# Side-chain swaps in a minibinder against a DUF6883 protein

The target is a bacterial DUF6883 domain-containing protein.

Target sequence: MKIPEDAIIADDKLTKYLLIHRPEDDKSKFLGLAGFDVSCADSLRDELRALAARVDAVEDGVNSQGTYYLVRGAITGPNGRSLKVVTVWIHLQADGSYRFVTLKPDKSRQP

Starting binder: NREERFSLYFIIILLDDAIAAIEAAIAKAGPGSPEAKKLKKILKKLEKLWQKTNKKLDKLDNQ

Structure prediction before any mutation:
Amino acid sequence: MKIPEDAIIADDKLTKYLLIHRPEDDKSKFLGLAGFDVSCADSLRDELRALAARVDAVEDGVNSQGTYYLVRGAITGPNGRSLKVVTVWIHLQADGSYRFVTLKPDKSRQP
Amino acid sequence: NREERFSLYFIIILLDDAIAAIEAAIAKAGPGSPEAKKLKKILKKLEKLWQKTNKKLDKLDNQ
Repeated sequence: MKIPEDAIIADDKLTKYLLIHRPEDDKSKFLGLAGFDVSCADSLRDELRALAARVDAVEDGVNSQGTYYLVRGAITGPNGRSLKVVTVWIHLQADGSYRFVTLKPDKSRQP
Repeated sequence: NREERFSLYFIIILLDDAIAAIEAAIAKAGPGSPEAKKLKKILKKLEKLWQKTNKKLDKLDNQ
């Protein structure tokens, strides 16, 4: 029902993708609204784990590589602001591990 | 394109693992060594593909 506490969140995903500024659409601009920057990788990781621990994962689909899950909710940044996110996780068939894939803004108006 | 999105998620995880492995090998070789310089070229190629893959996924999410 919930993503395990030992799910793998790759360090580079936080420091080199989510929290690094890019010239085009980048997630760092969105996360920056709550005060996340590249120095906040540990804080972001903790928020992602806390979210996954408190919110049931919803199965998004399955293929030969594994099962894909969504966890929707709010994360709170260093400046105290909350961001509504959809986090994407995979349960890998090959080794049975759970892996954080990405996050995106939750544009949904529904609970 | 649901299947394509899931394939991109999986490719991202493979690249995450490959990048972590190359970074560990660079650290083991010593960052200034000739071996590390070779591995950094590979790392740069993997990071470029990783960025391309994430960008493609973002485009699908905006459809």

All structures and outcomes here are computed predictions of the interface, not measurements.

## Both helices along the target's strands

Under the Y9→K and D61→Y swaps, interaction with the target is predicted to be strongly disfavoured. In the starting binder, which is the first template, Y9 lies against target Y68, V88 and V101, while D61 forms a salt bridge with target K104. The mutant cannot be placed reliably. Burying a lysine on that hydrophobic patch could be costly, but so could losing the salt bridge.

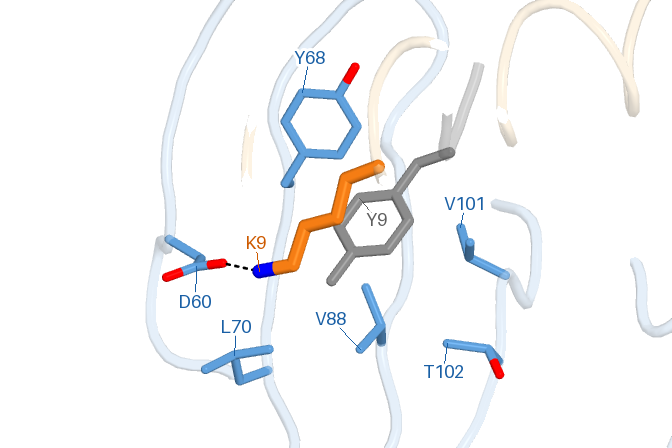
Y9→K near target Y68, V88 and V101, with the old side chain gray, the new one orange and target residues blue. These views use one predicted model apiece and draw its polar contacts as dashes; the text follows the consensus of the predictions, so the two can differ.

With F6→R and E23→D in place, predicted binding falls. Binder R6 keeps the phenylalanine's contacts with target G61 and Y68 and hydrogen bonds to the D60 backbone. The shorter D23 loses the salt bridge to target K16 yet stays near target D12, and binder R5 now sits close to target K104. Uncompensated like charges may explain the drop.

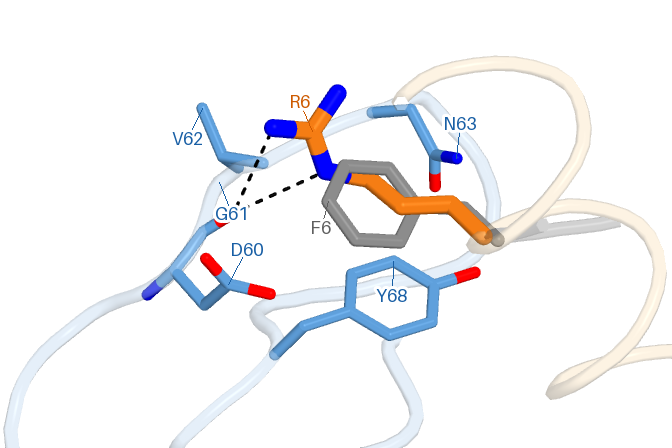
F6→R beside target D60, G61 and Y68.

Built into the template, Y9→Q and D61→Y tighten modelled binding, and this mutant becomes the new template. Binder Q9 still covers target Y68, V88 and V101, while Y61 trades the salt bridge for packing against target V88 and K104. Only position 9 separates this from the first mutant, so glutamine suits the site much better than lysine, probably because it buries no charge. The gain over the start could come from either swap.

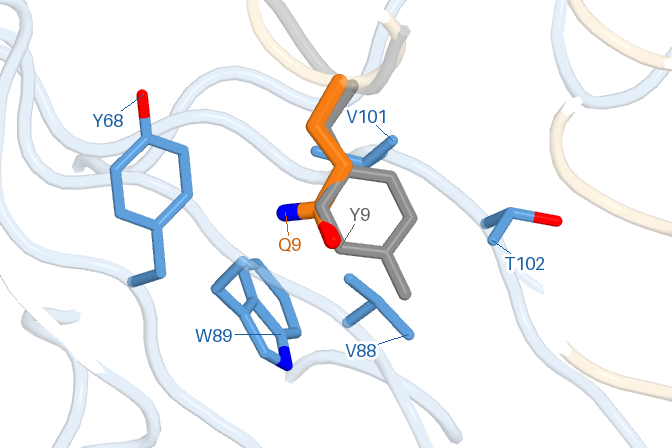
Y9→Q among target Y68, V88 and V101.

The likely effect of D16→K with L57→P is that predicted binding gets much weaker. In the template, D16 touches target A10 and pairs with target K13, while L57 only grazes target V101 and T102. No dependable complex emerges for the mutant. Both swaps are suspect: lysine would face another positive charge, and proline tends to break a helix.

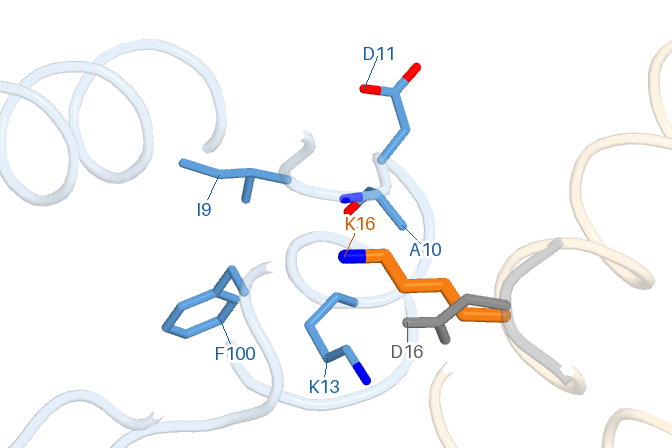
D16→K, laid onto the template's pose, near target A10, D11 and K13.

Introduced together, I13→V and K55→E are about neutral for predicted binding, so the template stays. The smaller V13 keeps target L92 and R99 but no longer reaches I90 or V101. Reversing the charge at binder position 55 moves its salt bridge from target E24 to R22, suggesting that this loop offers a partner for either sign.

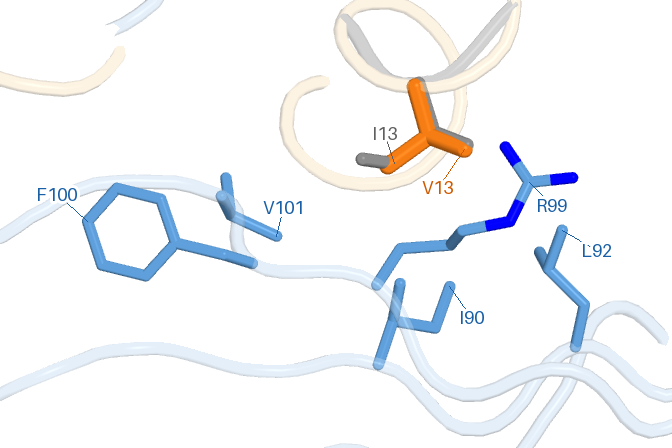
I13→V with target I90, L92, R99 and V101.

For D17→K with Q51→N, computed binding is roughly steady, and neither swap is kept. Binder K17 gives up the salt bridge to target R99 and sits near its like charge, but finds target D95 and rests against L92, which may compensate. At binder position 51, the hydrogen bond moves from the target's K16 backbone to R22.

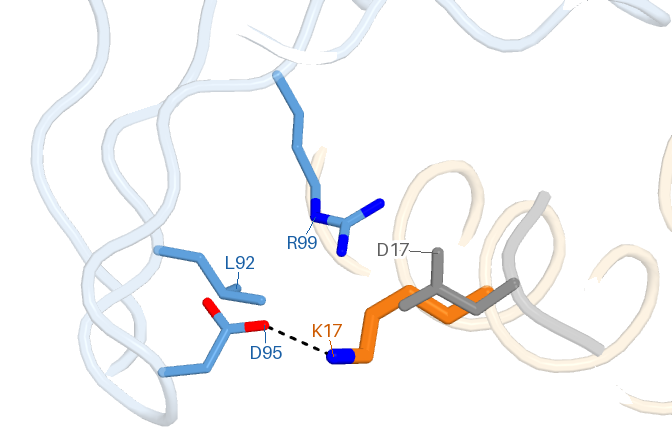
D17→K near target L92, D95 and R99.

With F10→E and K55→M, the interaction is expected to be heavily disfavoured. The template's F10 lies on target Q65 and L92, and its K55 pairs with target E24. The mutant has no trustworthy bound position. Since the previous two mutants lose that salt bridge at little cost, a carboxylate beside target L92 is the likelier problem, though it is not tested alone.

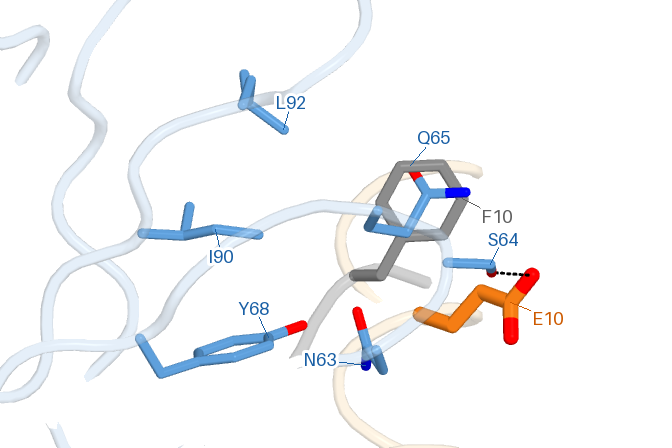
F10→E near target Q65, I90 and L92.

## The strand edge at target D60 and the helix around target K13

With F6→H and D16→E in place, predicted binding rises, and both swaps join the template. Binder H6 keeps a ring against target G61 and Y68 and adds a hydrogen bond to the D60 backbone, a plausible fit for a site with both flat and polar surfaces. E16 retains the salt bridge to target K13. Binder N54 also gains hydrogen bonds to target K13 and Y17, although binder E23 and K55 lose their salt bridges. Neither swap can be credited separately.

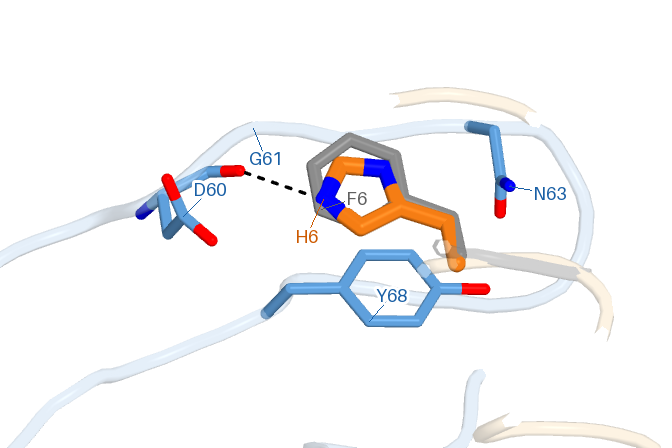
F6→H beside target D60, G61 and Y68.

Made on this template, R5→A and Y61→K loosen modelled binding sharply. Binder R5 pairs with target D60 and Y61 leans on target V88 and K104, whereas neither replacement holds a lasting contact. The binder shifts, and its H6 loses the target D60 backbone and turns to N63. The original residues may help pin this end of the helix pair.

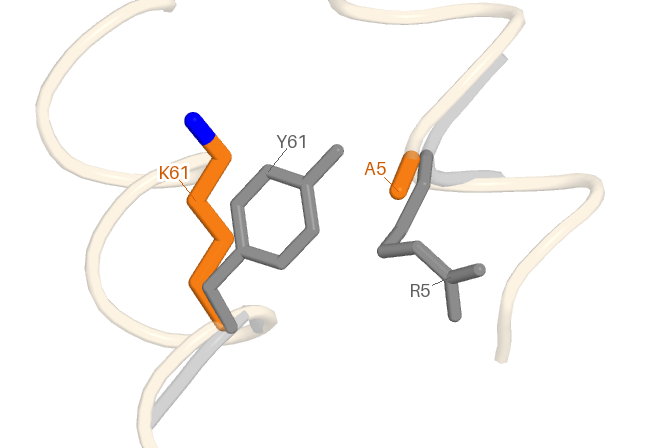
Y61→K and R5→A, with the old binder laid onto the new pose and no target residue close enough to draw.

The effect of E16→D, I19→L and N54→D is that expected binding gets far weaker. Binder D16 still pairs with target K13, and L19 reaches target Y17. D54, however, abandons the asparagine's contacts with target K13 and Y17, engaging K27 and T102 next to the negative D25. That rearrangement may be the main cost, although binder F10 and I13 also lose some hydrophobic packing.

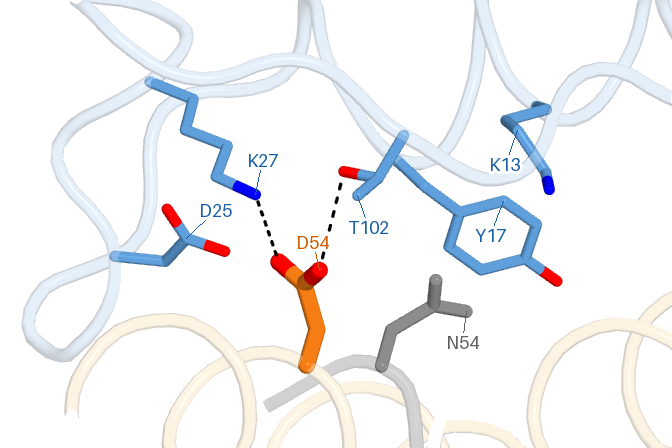
N54→D among target K13, Y17, D25 and K27.

Introduced into the template, F10→V, I19→L and K55→E are a predicted improvement, and all three are carried forward. Binder V10 stays on target Q65 but exchanges I90 and L92 for Y68. L19, like the isoleucine, only brushes target D12. E55 adds a salt bridge to target R22, and binder E23 regains its own with target K16. Better charge pairing may contribute, but K55→E also appears in an earlier neutral mutant, so the source of the gain is uncertain.

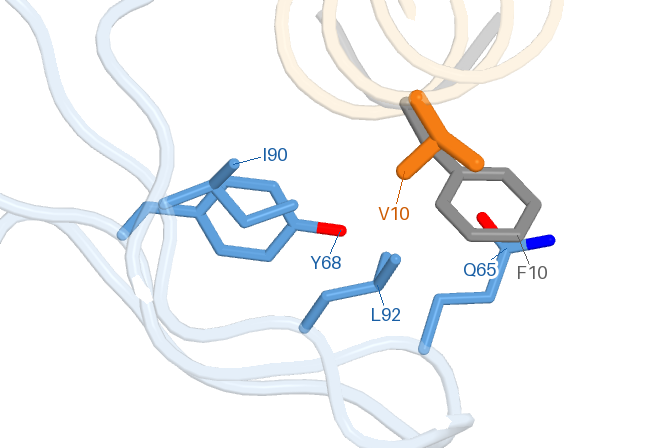
F10→V with target Q65, Y68, I90 and L92.

For L49→V with Q51→K, predicted binding is about level, and the template is unchanged. Binder position 49 makes no consistent contact with either side chain. K51 loses the glutamine's hydrogen bonds to target R22 and the K16 backbone, merely skimming K16 and Y17. Those bonds apparently add little, perhaps because water can replace them.

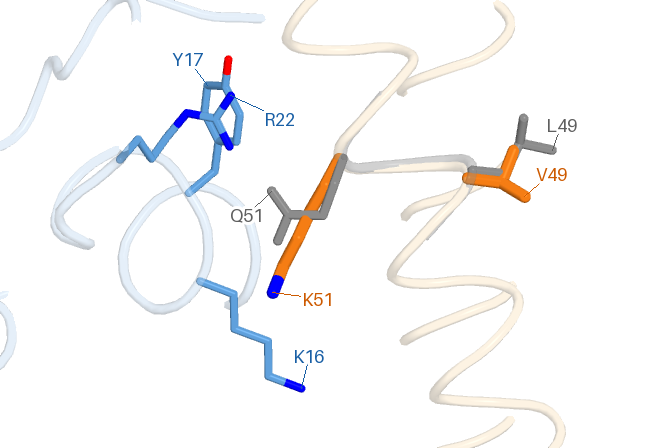
Q51→K and L49→V, with target K16, Y17 and R22.

Under H6→E and E16→D, the modelled interaction is disfavoured. Binder E6 still touches target Y68 and hydrogen bonds to N63, but lets go of G61 and the D60 backbone. D16 keeps the salt bridge to target K13. An acid is plausibly a poor neighbour for target D60, though the shorter reach at binder position 16 may matter too.

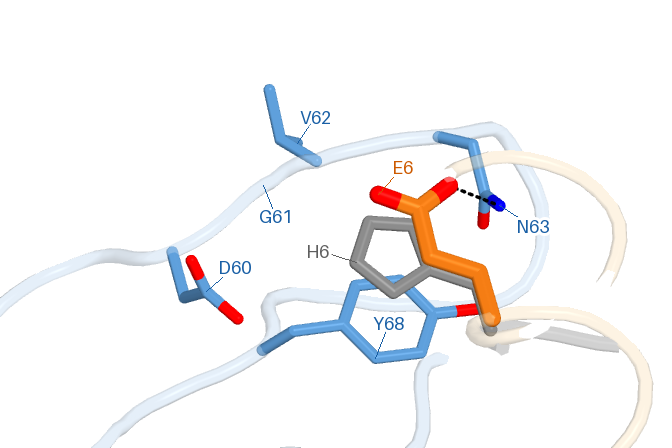
H6→E beside target D60, N63 and Y68.

With I13→E and N54→W in place, predicted binding falls steeply. The template's I13 rests on target R99 and V101, and its N54 hydrogen bonds to target K13 and Y17. There is no reliable mutant complex to inspect. One swap would put charge on a largely hydrophobic surface, and the other would force a bulky ring into the space of a small amide.

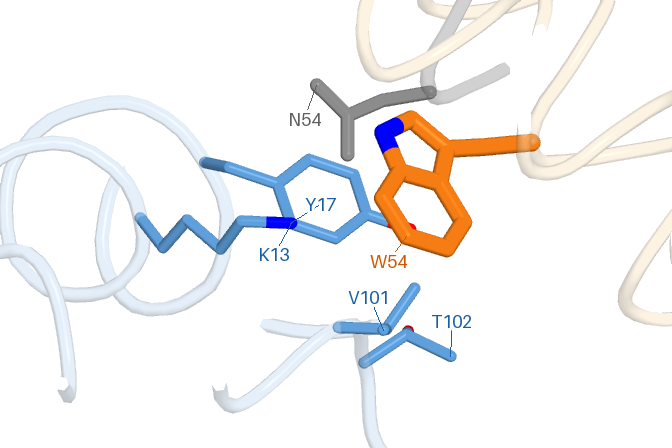
N54→W near target K13, Y17, V101 and T102.

Engineered into the template, R2→K, E23→K and N54→E loosen computed binding. Each new side chain forms a salt bridge: K2 with target D60, K23 with target D12, and E54 with target K13. But K23 now faces the like charge of target K16, and binder positions 54, 55 and 58 lose their hydrogen bonds with target Y17. The added ion pairs seem unable to make up for that network.

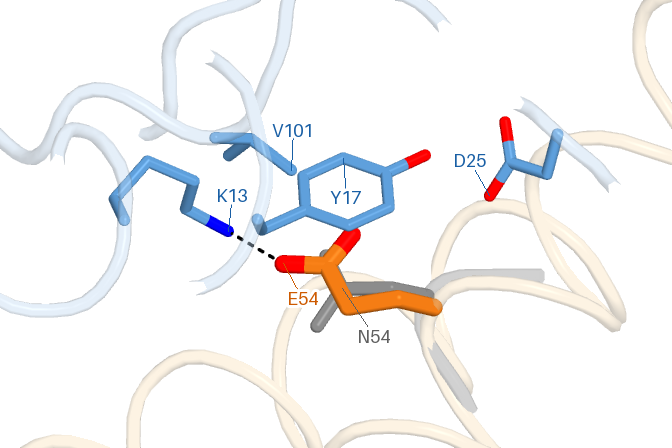
N54→E among target K13, Y17 and D25.

## The surfaces around target V101 and Y17

The likely result of Q9→W, D17→W and E23→Y is that modelled binding becomes much weaker. In the template, Q9 touches target V101, while D17 and E23 pair with target R99 and K16 respectively. The mutant finds no convincing placement. Its large rings may crowd the interface, and it also has fewer acids to offer a basic surface.

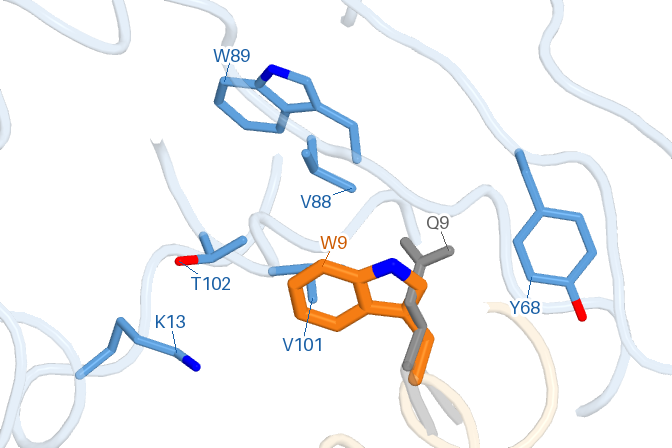
Q9→W, laid onto the template's pose, near target Y68, V88 and V101.

In this binder, S7→N with I13→V is a roughly neutral change for predicted binding and is not kept. Binder position 7 has no persistent target contact either way. V13 leaves target V101, keeps R99 and picks up I90 and L92. As in the earlier I13→V mutant, a slightly smaller branched hydrophobe appears adequate.

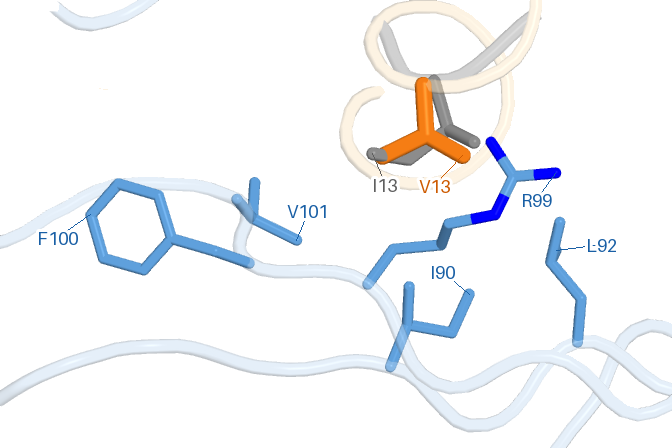
I13→V beside target I90, L92, R99 and V101.

For W50→Q, N54→L and E55→D, expected binding is far lower. Binder W50 spreads across target D12, K13, K16 and Y17, and glutamine holds none of them. L54 still touches target Y17 but loses the asparagine's hydrogen bonds. D55 keeps the salt bridge to target R22 while approaching the negative E24. Losing the broad indole surface is probably costly, though all three swaps could contribute.

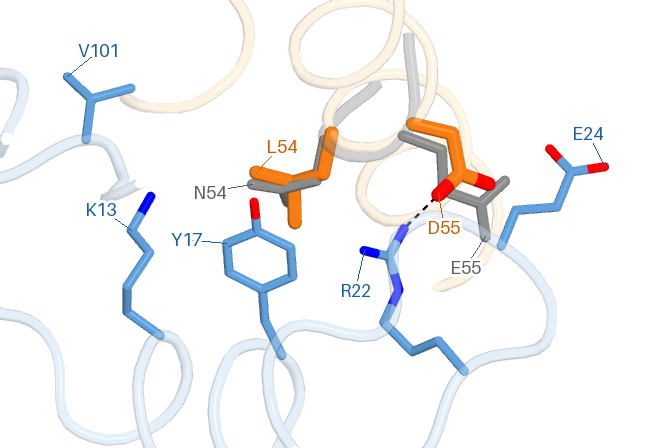
E55→D and N54→L with target K13, Y17, R22 and E24.

## The interface as a whole

The best design is the template carrying F6→H, Y9→Q, F10→V, D16→E, I19→L, K55→E and D61→Y. Its predicted binding is far better than the starting binder's, and its interface is modelled with confidence.

Final binder: NREERHSLQVIIILLEDALAAIEAAIAKAGPGSPEAKKLKKILKKLEKLWQKTNEKLDKLYNQ

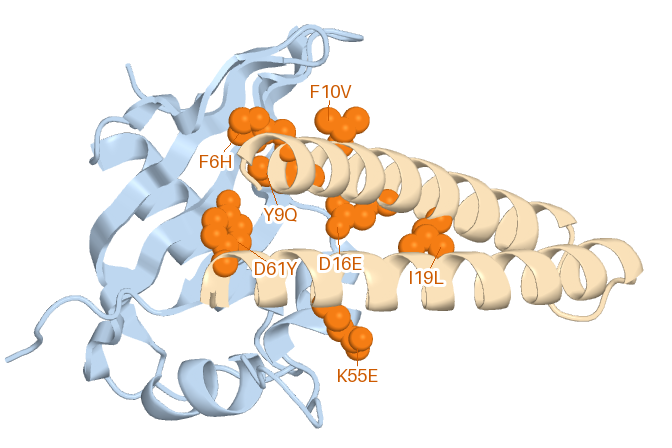
The final complex, with the target pale blue, the binder pale orange and side chains that differ from the start as orange spheres.

On the binder's first helix, the predictions favour uncharged side chains facing the target's strands. These are a hydrogen-bonding ring at position 6, glutamine rather than lysine at 9, a hydrophobe at 10, and isoleucine or valine at 13. Matched charges flank them: binder R5 meets target D60, and binder acids at 16, 17 and 23 meet target K13, R99 and K16.

On the second helix, they favour tryptophan at 50 across the target's helix, and asparagine at 54 joining binder E55 and D58 in hydrogen bonds around target Y17. Binder acids at 47, 55 and 58 pair with target K16, R22 and K27, and tyrosine at 61 covers target V88 and K104. Binder positions 7, 49 and 51 look tolerant of the swaps tried.

The predictions argue against charges at binder positions 6, 9, 10 and 13, replacing N54 or W50, removing R5 and Y61 together, proline within a helix, and several bulky aromatics added at once. Because every mutant combines swaps, most of these single-position preferences remain inferences. Overall, an extra salt bridge looks worthwhile only if the packing and the hydrogen bonds around target Y17 survive.